# A nanobody against 4a-hydroxytetrahydrobiopterin dehydratase

Our target is 4a-hydroxytetrahydrobiopterin dehydratase from Flavobacteriales, or possibly one domain of it.

Here is the target sequence: MNTHGLNKSLKNLKYNWKIIDNKIQIKVEFKDFVTAFEFMQEISKECIRINHHPNWTNSYNKLKISLFTHDLQKITDLDFKLAKIIDHKLSEYKI

And here is the starting binder, a nanobody of 121 residues: QVQLVESGGGSVQAGGSLRLSCAASGYLSNFAEVAWFRQAPGKGDERVAVIYNNVGETNYADSVKGRFTISQDNAKNTVYLQMNSLKPEDTALYYCASTSRDAEFLKLNNWGQGTQVTVSS

Predicted structure:
Amino acid sequence: MNTHGLNKSLKNLKYNWKIIDNKIQIKVEFKDFVTAFEFMQEISKECIRINHHPNWTNSYNKLKISLFTHDLQKITDLDFKLAKIIDHKLSEYKI
Amino acid sequence: QVQLVESGGGSVQAGGSLRLSCAASGYLSNFAEVAWFRQAPGKGDERVAVIYNNVGETNYADSVKGRFTISQDNAKNTVYLQMNSLKPEDTALYYCASTSRDAEFLKLNNWGQGTQVTVSS
Repeated sequence: MNTHGLNKSLKNLKYNWKIIDNKIQIKVEFKDFVTAFEFMQEISKECIRINHHPNWTNSYNKLKISLFTHDLQKITDLDFKLAKIIDHKLSEYKI
Repeated sequence: QVQLVESGGGSVQAGGSLRLSCAASGYLSNFAEVAWFRQAPGKGDERVAVIYNNVGETNYADSVKGRFTISQDNAKNTVYLQMNSLKPEDTALYYCASTSRDAEFLKLNNWGQGTQVTVSS
């Protein structure tokens, strides 16, 4: 997917995902650790279902999510599929 | 720091209408989302409406669906909540909140102080 296709796909996401180090990334601050962990648990169910997983880092109420397709060494439509799932779940939280 | 100031609250009889305004001190395009919340006495906050600026999508709580409409005027940097067919249960402090696109972390980091809506029988 070229830069033009990446920018077009980013515009279809609810939240401000950024391209950093050739990955799409979002950073989220939740109200507390319990909320951040519950969110991760909900996303993990979707990751299993679609067989696609994020690289993510959690520190207390903060979560960094980076999406990338390692087998193809690039951002793919599967990364944007997961980003849309994450966007939808984020929209259900009071962040 | 962006400020959000609500106005348009007041007292109205059941079945009436009110339009609330949320005026931002900066451009609405700087927000990923703007939402209206309400807090009734002794109850937790309820998000009643939200608009997502990237996709133009709106969403509503089931309790207000079909009666409330969120909209925005980018030229005035103002988000509105049109409230129709008001019920006594809609009595609450209404306030808006937004995310900033420029913030390192996504969160509702801008909050208004609110405007009171009272609906009498």

Numbering runs sequentially along each chain, without an antibody scheme. Every structure and binding outcome we discuss is computed; none is measured.

The site on the target takes in a loop from L13 to N16, a strand from I26 to E29 with K62 nearby, and the end of the chain, from the helical S91 to I95. The nanobody's CDR1 and CDR2 meet the target loop, while CDR3 pairs with the strand, backbone to backbone.

We compare each mutant with the best design so far, which we call the template.

## Around the target's Y15 and K27

We begin with A32I/E57Y. In the starting binder, A32 rests against target Y15, and E57 forms a salt bridge with target K14. Predicted binding is weaker, so the template stays. I32 reaches target N16 as well as Y15, but Y57 merely leans on the lysine, and binder N54 loses a hydrogen bond to that lysine's backbone. The added packing may not repay the lost polar contacts.

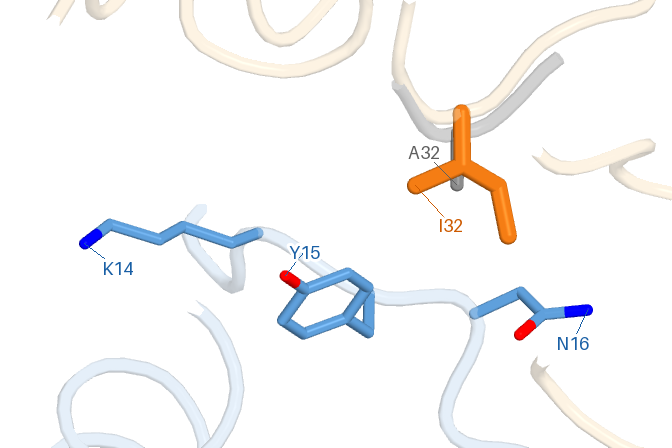
A32I beside target K14, Y15 and N16, with the old side chain gray, the new one orange and the target's residues blue. Throughout, dashed lines are the polar contacts of just the one model drawn; the discussion ignores those that don't recur across predictions.

Next comes E33F/E104D, which replaces a hydrogen bond partner of target Y15 and shortens the glutamate paired with target K27. The modelled interaction gets much weaker. No reliable binding arrangement emerges, so we have no contacts with which to apportion the loss.

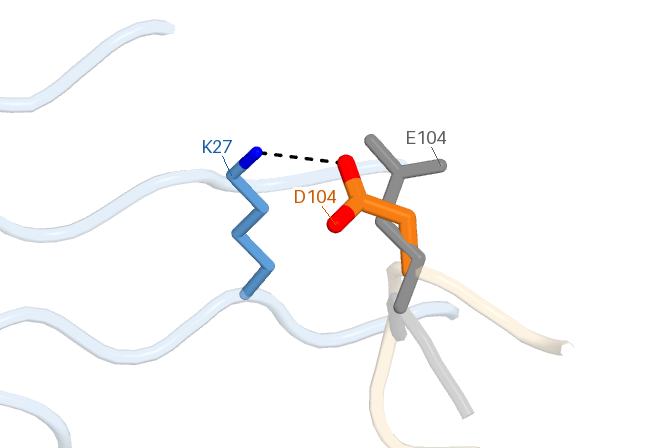
E104D next to target K27.

Now consider Y52V/L106G. Binder Y52 lies against target K14, Y15 and S91; L106 touches target Y15, V28 and I95 while its backbone pairs with the strand. Predicted binding is far weaker, again without a dependable pose. Shrinking both side chains plausibly strips away much of the cover around target Y15.

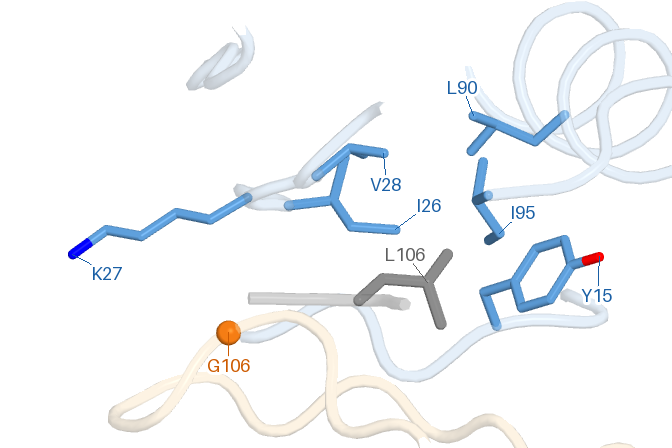
L106G, overlaid on the template's pose, with target Y15, V28 and I95.

## CDR3 along the target strand

In T99I/F105Y, the threonine has no consistent target contact, while the phenylalanine lies across target K27, V28, E29 and K62. The modelled interaction gets stronger, and this mutant becomes the template. I99 now meets target I95, and Y105 keeps all of the ring's partners. A new hydrophobic contact could help, as could a hydroxyl among charged neighbours, but we cannot separate the two.

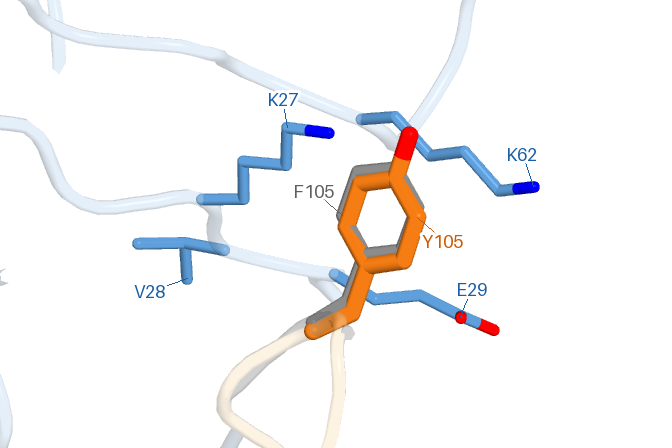
F105Y against target K27, V28, E29 and K62.

On that template we try E33Q/L106V, changing the glutamate bonded to target Y15 and the leucine between target Y15, V28 and I95. Predicted binding is stronger, and we carry both substitutions forward. Q33 hydrogen bonds to the backbone of target I95. V106 keeps the strand pairing and trades target I95 for N16 and I26. Valine's branched shape suits strands, and glutamine may sit more comfortably than an acid near the target's C-terminus; either could contribute.

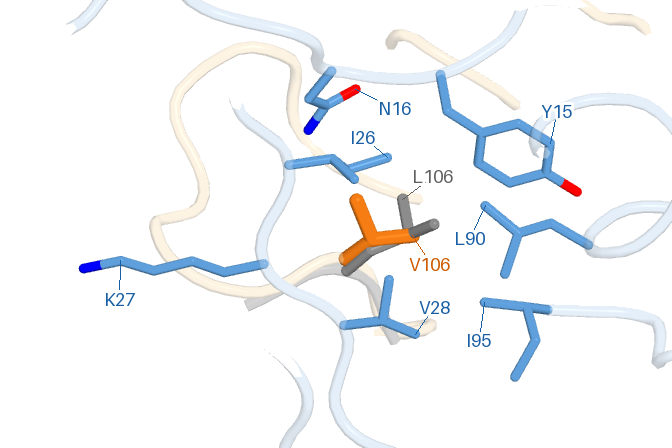
L106V among target Y15, N16, I26, V28 and I95.

Take A32F/E104D. Binder A32 now only grazes target K14 and N16, and E104 still pairs with target K27. Here the modelled interaction gets weaker. Yet F32 settles against target Y15 and N16, and D104 retains the salt bridge, so the contacts do not explain the decline.

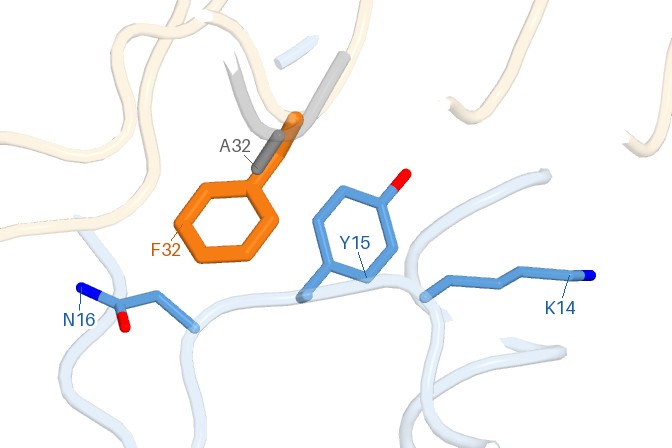
A32F near target K14, Y15 and N16.

E104V/Y105W replaces both that salt-bridging glutamate and the tyrosine spanning target K27, V28, E29 and K62. Predicted binding is essentially unchanged, and we keep the template. V104 hardly reaches the lysine, and W105 holds the tyrosine's partners except target E29. Either the salt bridge is dispensable here, or the larger ring compensates for it.

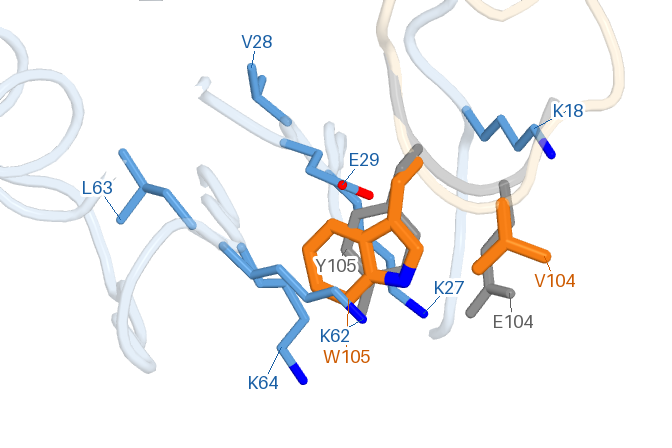
E104V/Y105W with target K27, V28, E29 and K62.

## CDR2 and CDR3 on either side of the target loop

Y52E is a single substitution of the ring that, in this template, packs against target K14 and Y15. The modelled interaction gets far weaker. E52 still touches target K14 and hydrogen bonds to target S91, but it leaves Y15. Apparently a new hydrogen bond is a poor exchange for a broad aromatic surface, even with a lysine nearby to welcome the charge.

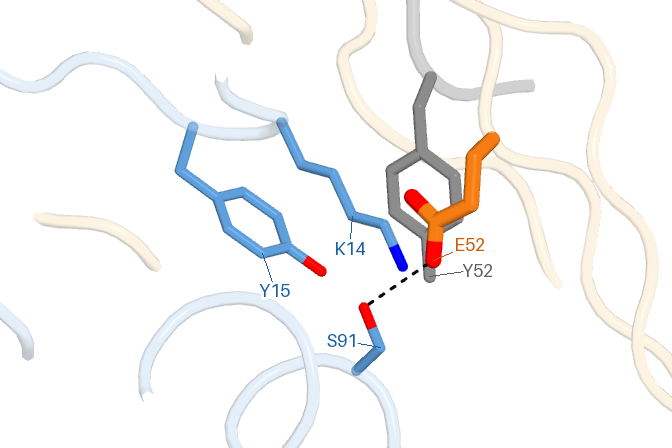
Y52E beside target K14, Y15 and S91.

What about V106H? The valine fits among target Y15, N16, I26 and V28. With histidine, predicted binding is weaker. The strand pairing survives, and H106 adds hydrogen bonds to the backbone of target N16 and K27, but it no longer touches V28. The ring may fit this space less well than a compact side chain.

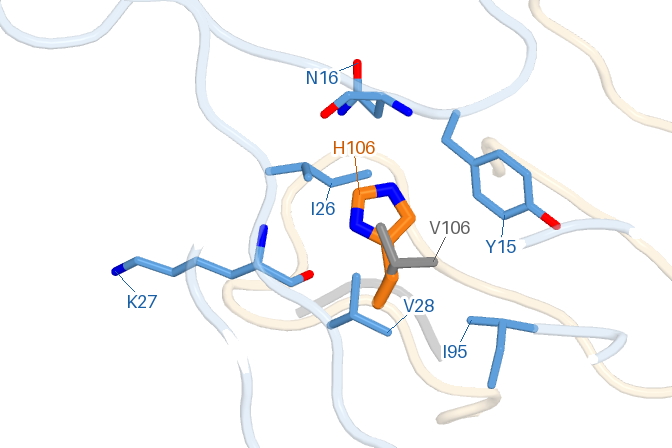
V106H among target Y15, N16, I26, K27 and V28.

With E104H, we change only the glutamate that pairs with target K27. The modelled interaction gets weaker. H104 packs against the lysine and hydrogen bonds to it, but a mostly neutral histidine offers no salt bridge. That suggests the charge is useful, though its loss was tolerated when valine came together with W105.

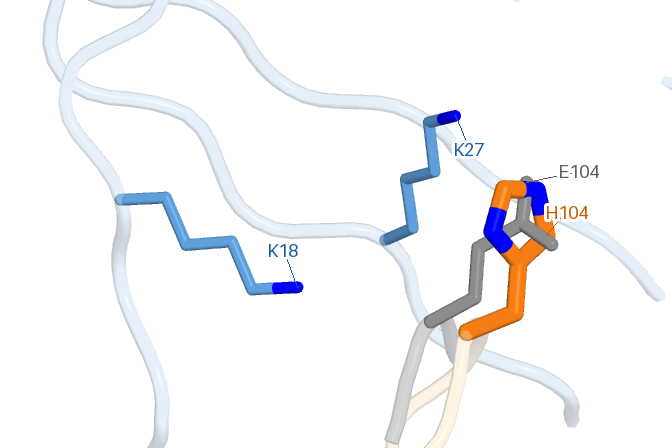
E104H with target K18 and K27.

Y52Q/K107F alters the ring on target K14 and Y15, along with the lysine that forms a salt bridge to target E29. Predicted binding is much weaker, and the complex has no trustworthy pose. Giving up aromatic packing and a charge pair at once is a plausible cause.

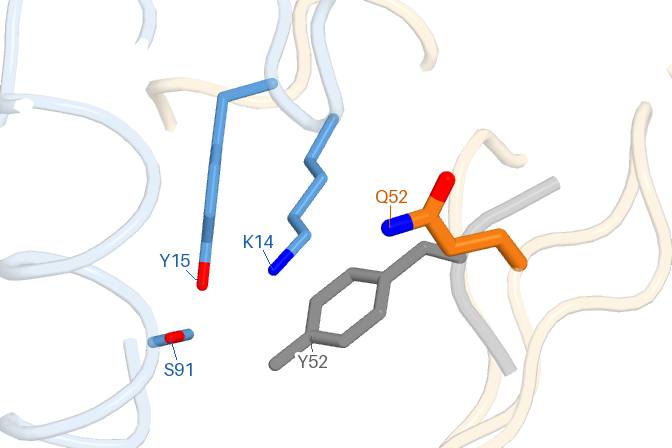
Y52Q, superimposed on the template's pose, near target K14, Y15 and S91.

In N54D/D102L, the asparagine hydrogen bonds to the backbone of target L13, and the aspartate just brushes target K18. The modelled interaction gets much weaker. D54 loses the bond, L102 finds no lasting partner, and binder Y52 slips off target Y15. Aspartate cannot donate a hydrogen bond to a backbone carbonyl as asparagine can, which may account for part of the loss.

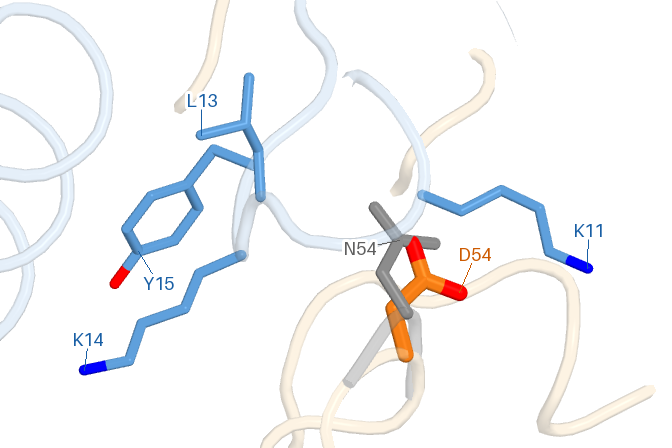
N54D beside target K11, L13, K14 and Y15.

We turn to Y52L/S100G. The tyrosine covers target K14 and Y15, and the serine's backbone bonds to target N16. Predicted binding is far weaker. Both new residues preserve those contacts, although binder Q33, R47 and V55 each lose one. Leucine may be a poor stand-in for a flat ring, or glycine may loosen CDR3.

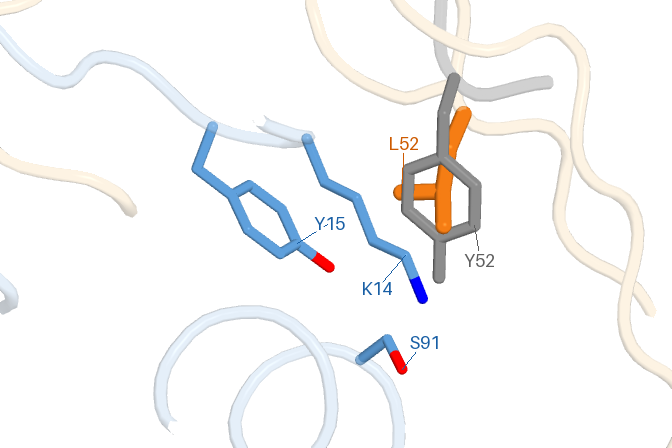
Y52L with target K14, Y15 and S91.

Then there is I99K/V106N. Binder I99 now only skims target Y15, N16 and I95, whereas V106 packs on the loop and strand and pairs with the strand's backbone. The modelled interaction stays about the same, and the template stands. K99 scarcely touches the target. N106 loses target V28 and the backbone pairing, but hydrogen bonds to the backbone of target N16 and K27. A small polar side chain can perhaps make up the difference.

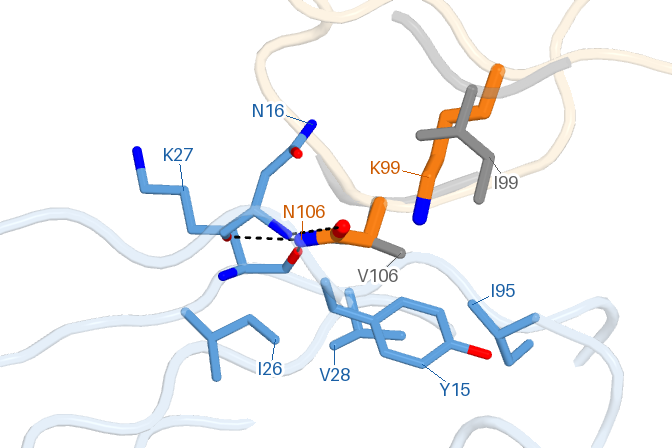
V106N, from I99K/V106N, among target Y15, N16, I26, K27 and V28.

## The target's K14 and Y15, and the neighbouring strand

Y52Q returns, this time alone, replacing the ring against target K14 and Y15. Predicted binding is weaker. Q52 hydrogen bonds to target Y15 but gives up the packing, so again a polar contact seems unable to replace the ring. The drop is smaller than with Y52Q/K107F, suggesting that K107F carried a cost of its own.

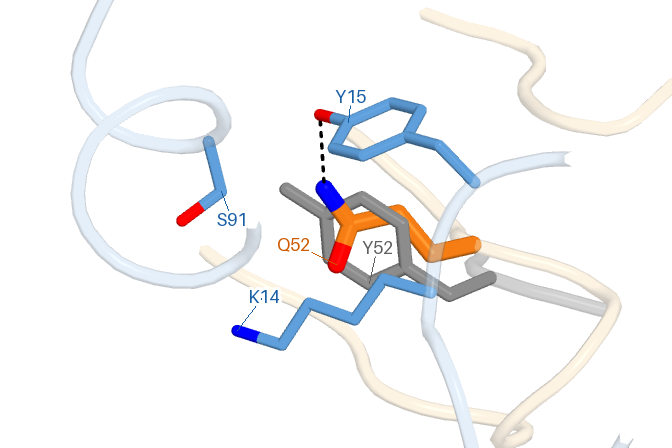
Y52Q near target K14, Y15 and S91.

Y52S/V106K changes two binder residues that touch target Y15, one from CDR2 and one from beside the strand. The modelled interaction gets far weaker, with no credible pose to inspect. Serine leaves little packing surface, and lysine brings length and charge to a partly hydrophobic space; either could be responsible.

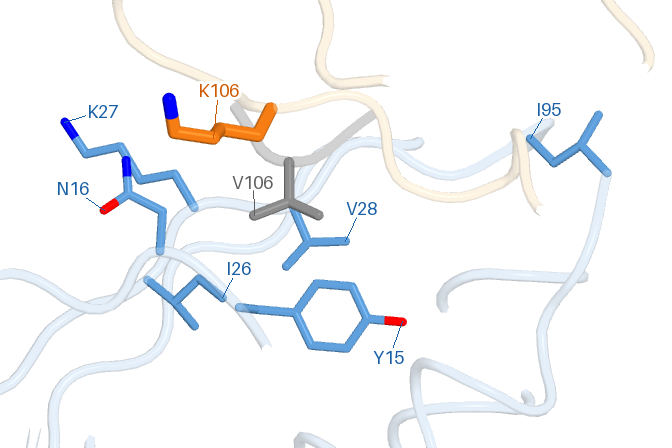
V106K with target Y15, N16, I26, K27 and V28.

Y52F removes just the hydroxyl from the ring on target K14 and Y15. Predicted binding is stronger, and this becomes our template. F52 keeps both partners and adds target S91. Binder A32 and Q33 regain contact with target Y15, and N54 gains a hydrogen bond to the backbone of target K11. The ring appears to be what matters, and without the hydroxyl it may seat more snugly.

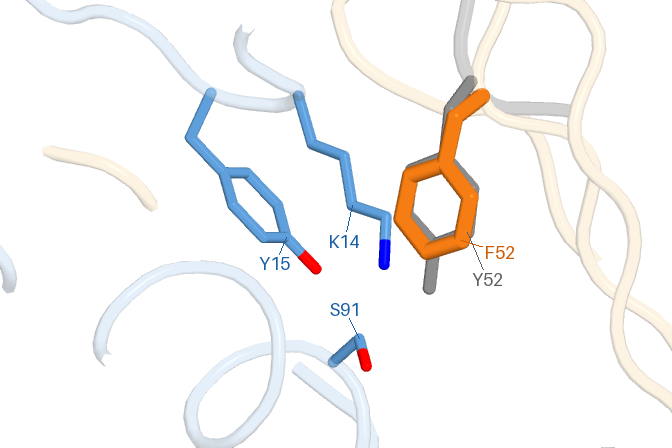
Y52F against target K14, Y15 and S91.

Now take V55I/R101Y, where the valine touches target N12 and the arginine's backbone bonds to target N16. The modelled interaction gets weaker. I55 adds target K14, and Y101 keeps the bond while packing on N16, but binder S100 and V106 lose their contacts with that same asparagine. The new ring may disturb how CDR3 sits there, though neither substitution is tried alone.

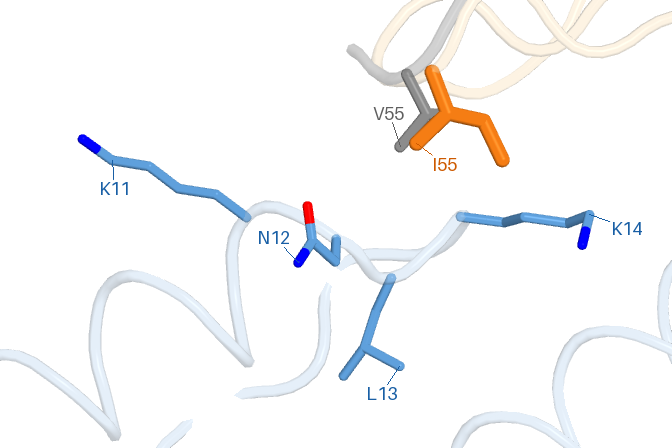
V55I beside target K11, N12, L13 and K14.

V106Y/K107H replaces the valine among target Y15, N16, I26 and V28, and the lysine paired with target E29. Predicted binding is much weaker. The backbone pairing holds, but Y106 loses target I26 and V28, and H107 touches E29 without a salt bridge. A bulky ring and a missing charge probably both count against it.

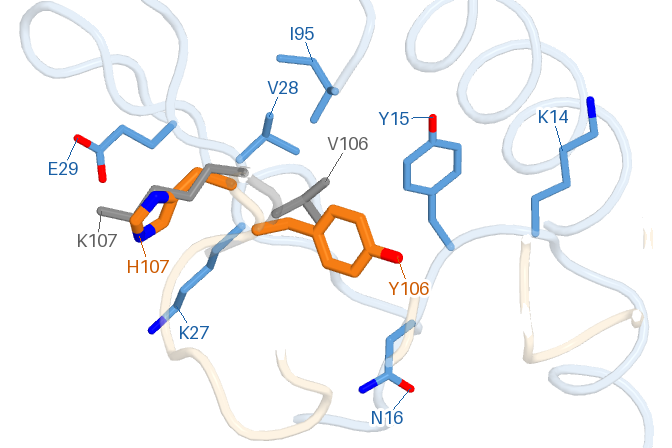
V106Y/K107H with target Y15, N16, K27, V28 and E29.

## The interface as a whole

The best design is the template carrying E33Q/Y52F/T99I/F105Y/L106V. Its predicted binding is far stronger than the starting nanobody's, and its interface is modelled with confidence.

Its sequence is: QVQLVESGGGSVQAGGSLRLSCAASGYLSNFAQVAWFRQAPGKGDERVAVIFNNVGETNYADSVKGRFTISQDNAKNTVYLQMNSLKPEDTALYYCASISRDAEYVKLNNWGQGTQVTVSS

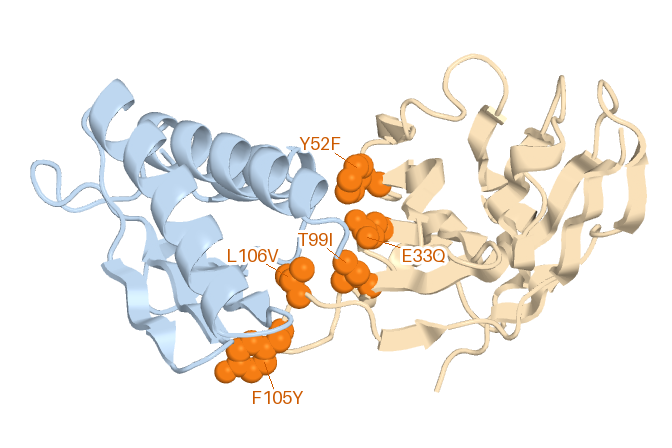
The final complex, with the target pale blue, the binder pale orange and the side chains that differ from the start as orange spheres.

So what does this target want? The predictions favor an aromatic ring at binder position 52, best of all phenylalanine, against target K14, Y15 and S91. At binder 106 they favor a compact side chain, with valine packing between loop and strand and pairing its backbone with target K27 and E29. Asparagine is tolerated there, at least alongside I99K. Binder 105 suits an aromatic ring lying across the strand.

Around that core, the favored design has Q33 and N54 hydrogen bonding to the target's backbone, I99 against target I95, and complementary charges: E57 for target K14, E104 for target K27 and K107 for target E29. Most of that evidence comes from paired substitutions, so it is less certain.

The predictions argue against non-aromatic residues at binder 52, histidine at 104 or 106 and, more tentatively, glycine, lysine or tyrosine at 106, bulk at 32, aspartate at 54 and losing the lysine at 107. Extra contacts alone are no guarantee: several mutants gain hydrogen bonds or packing and still have weaker predicted binding.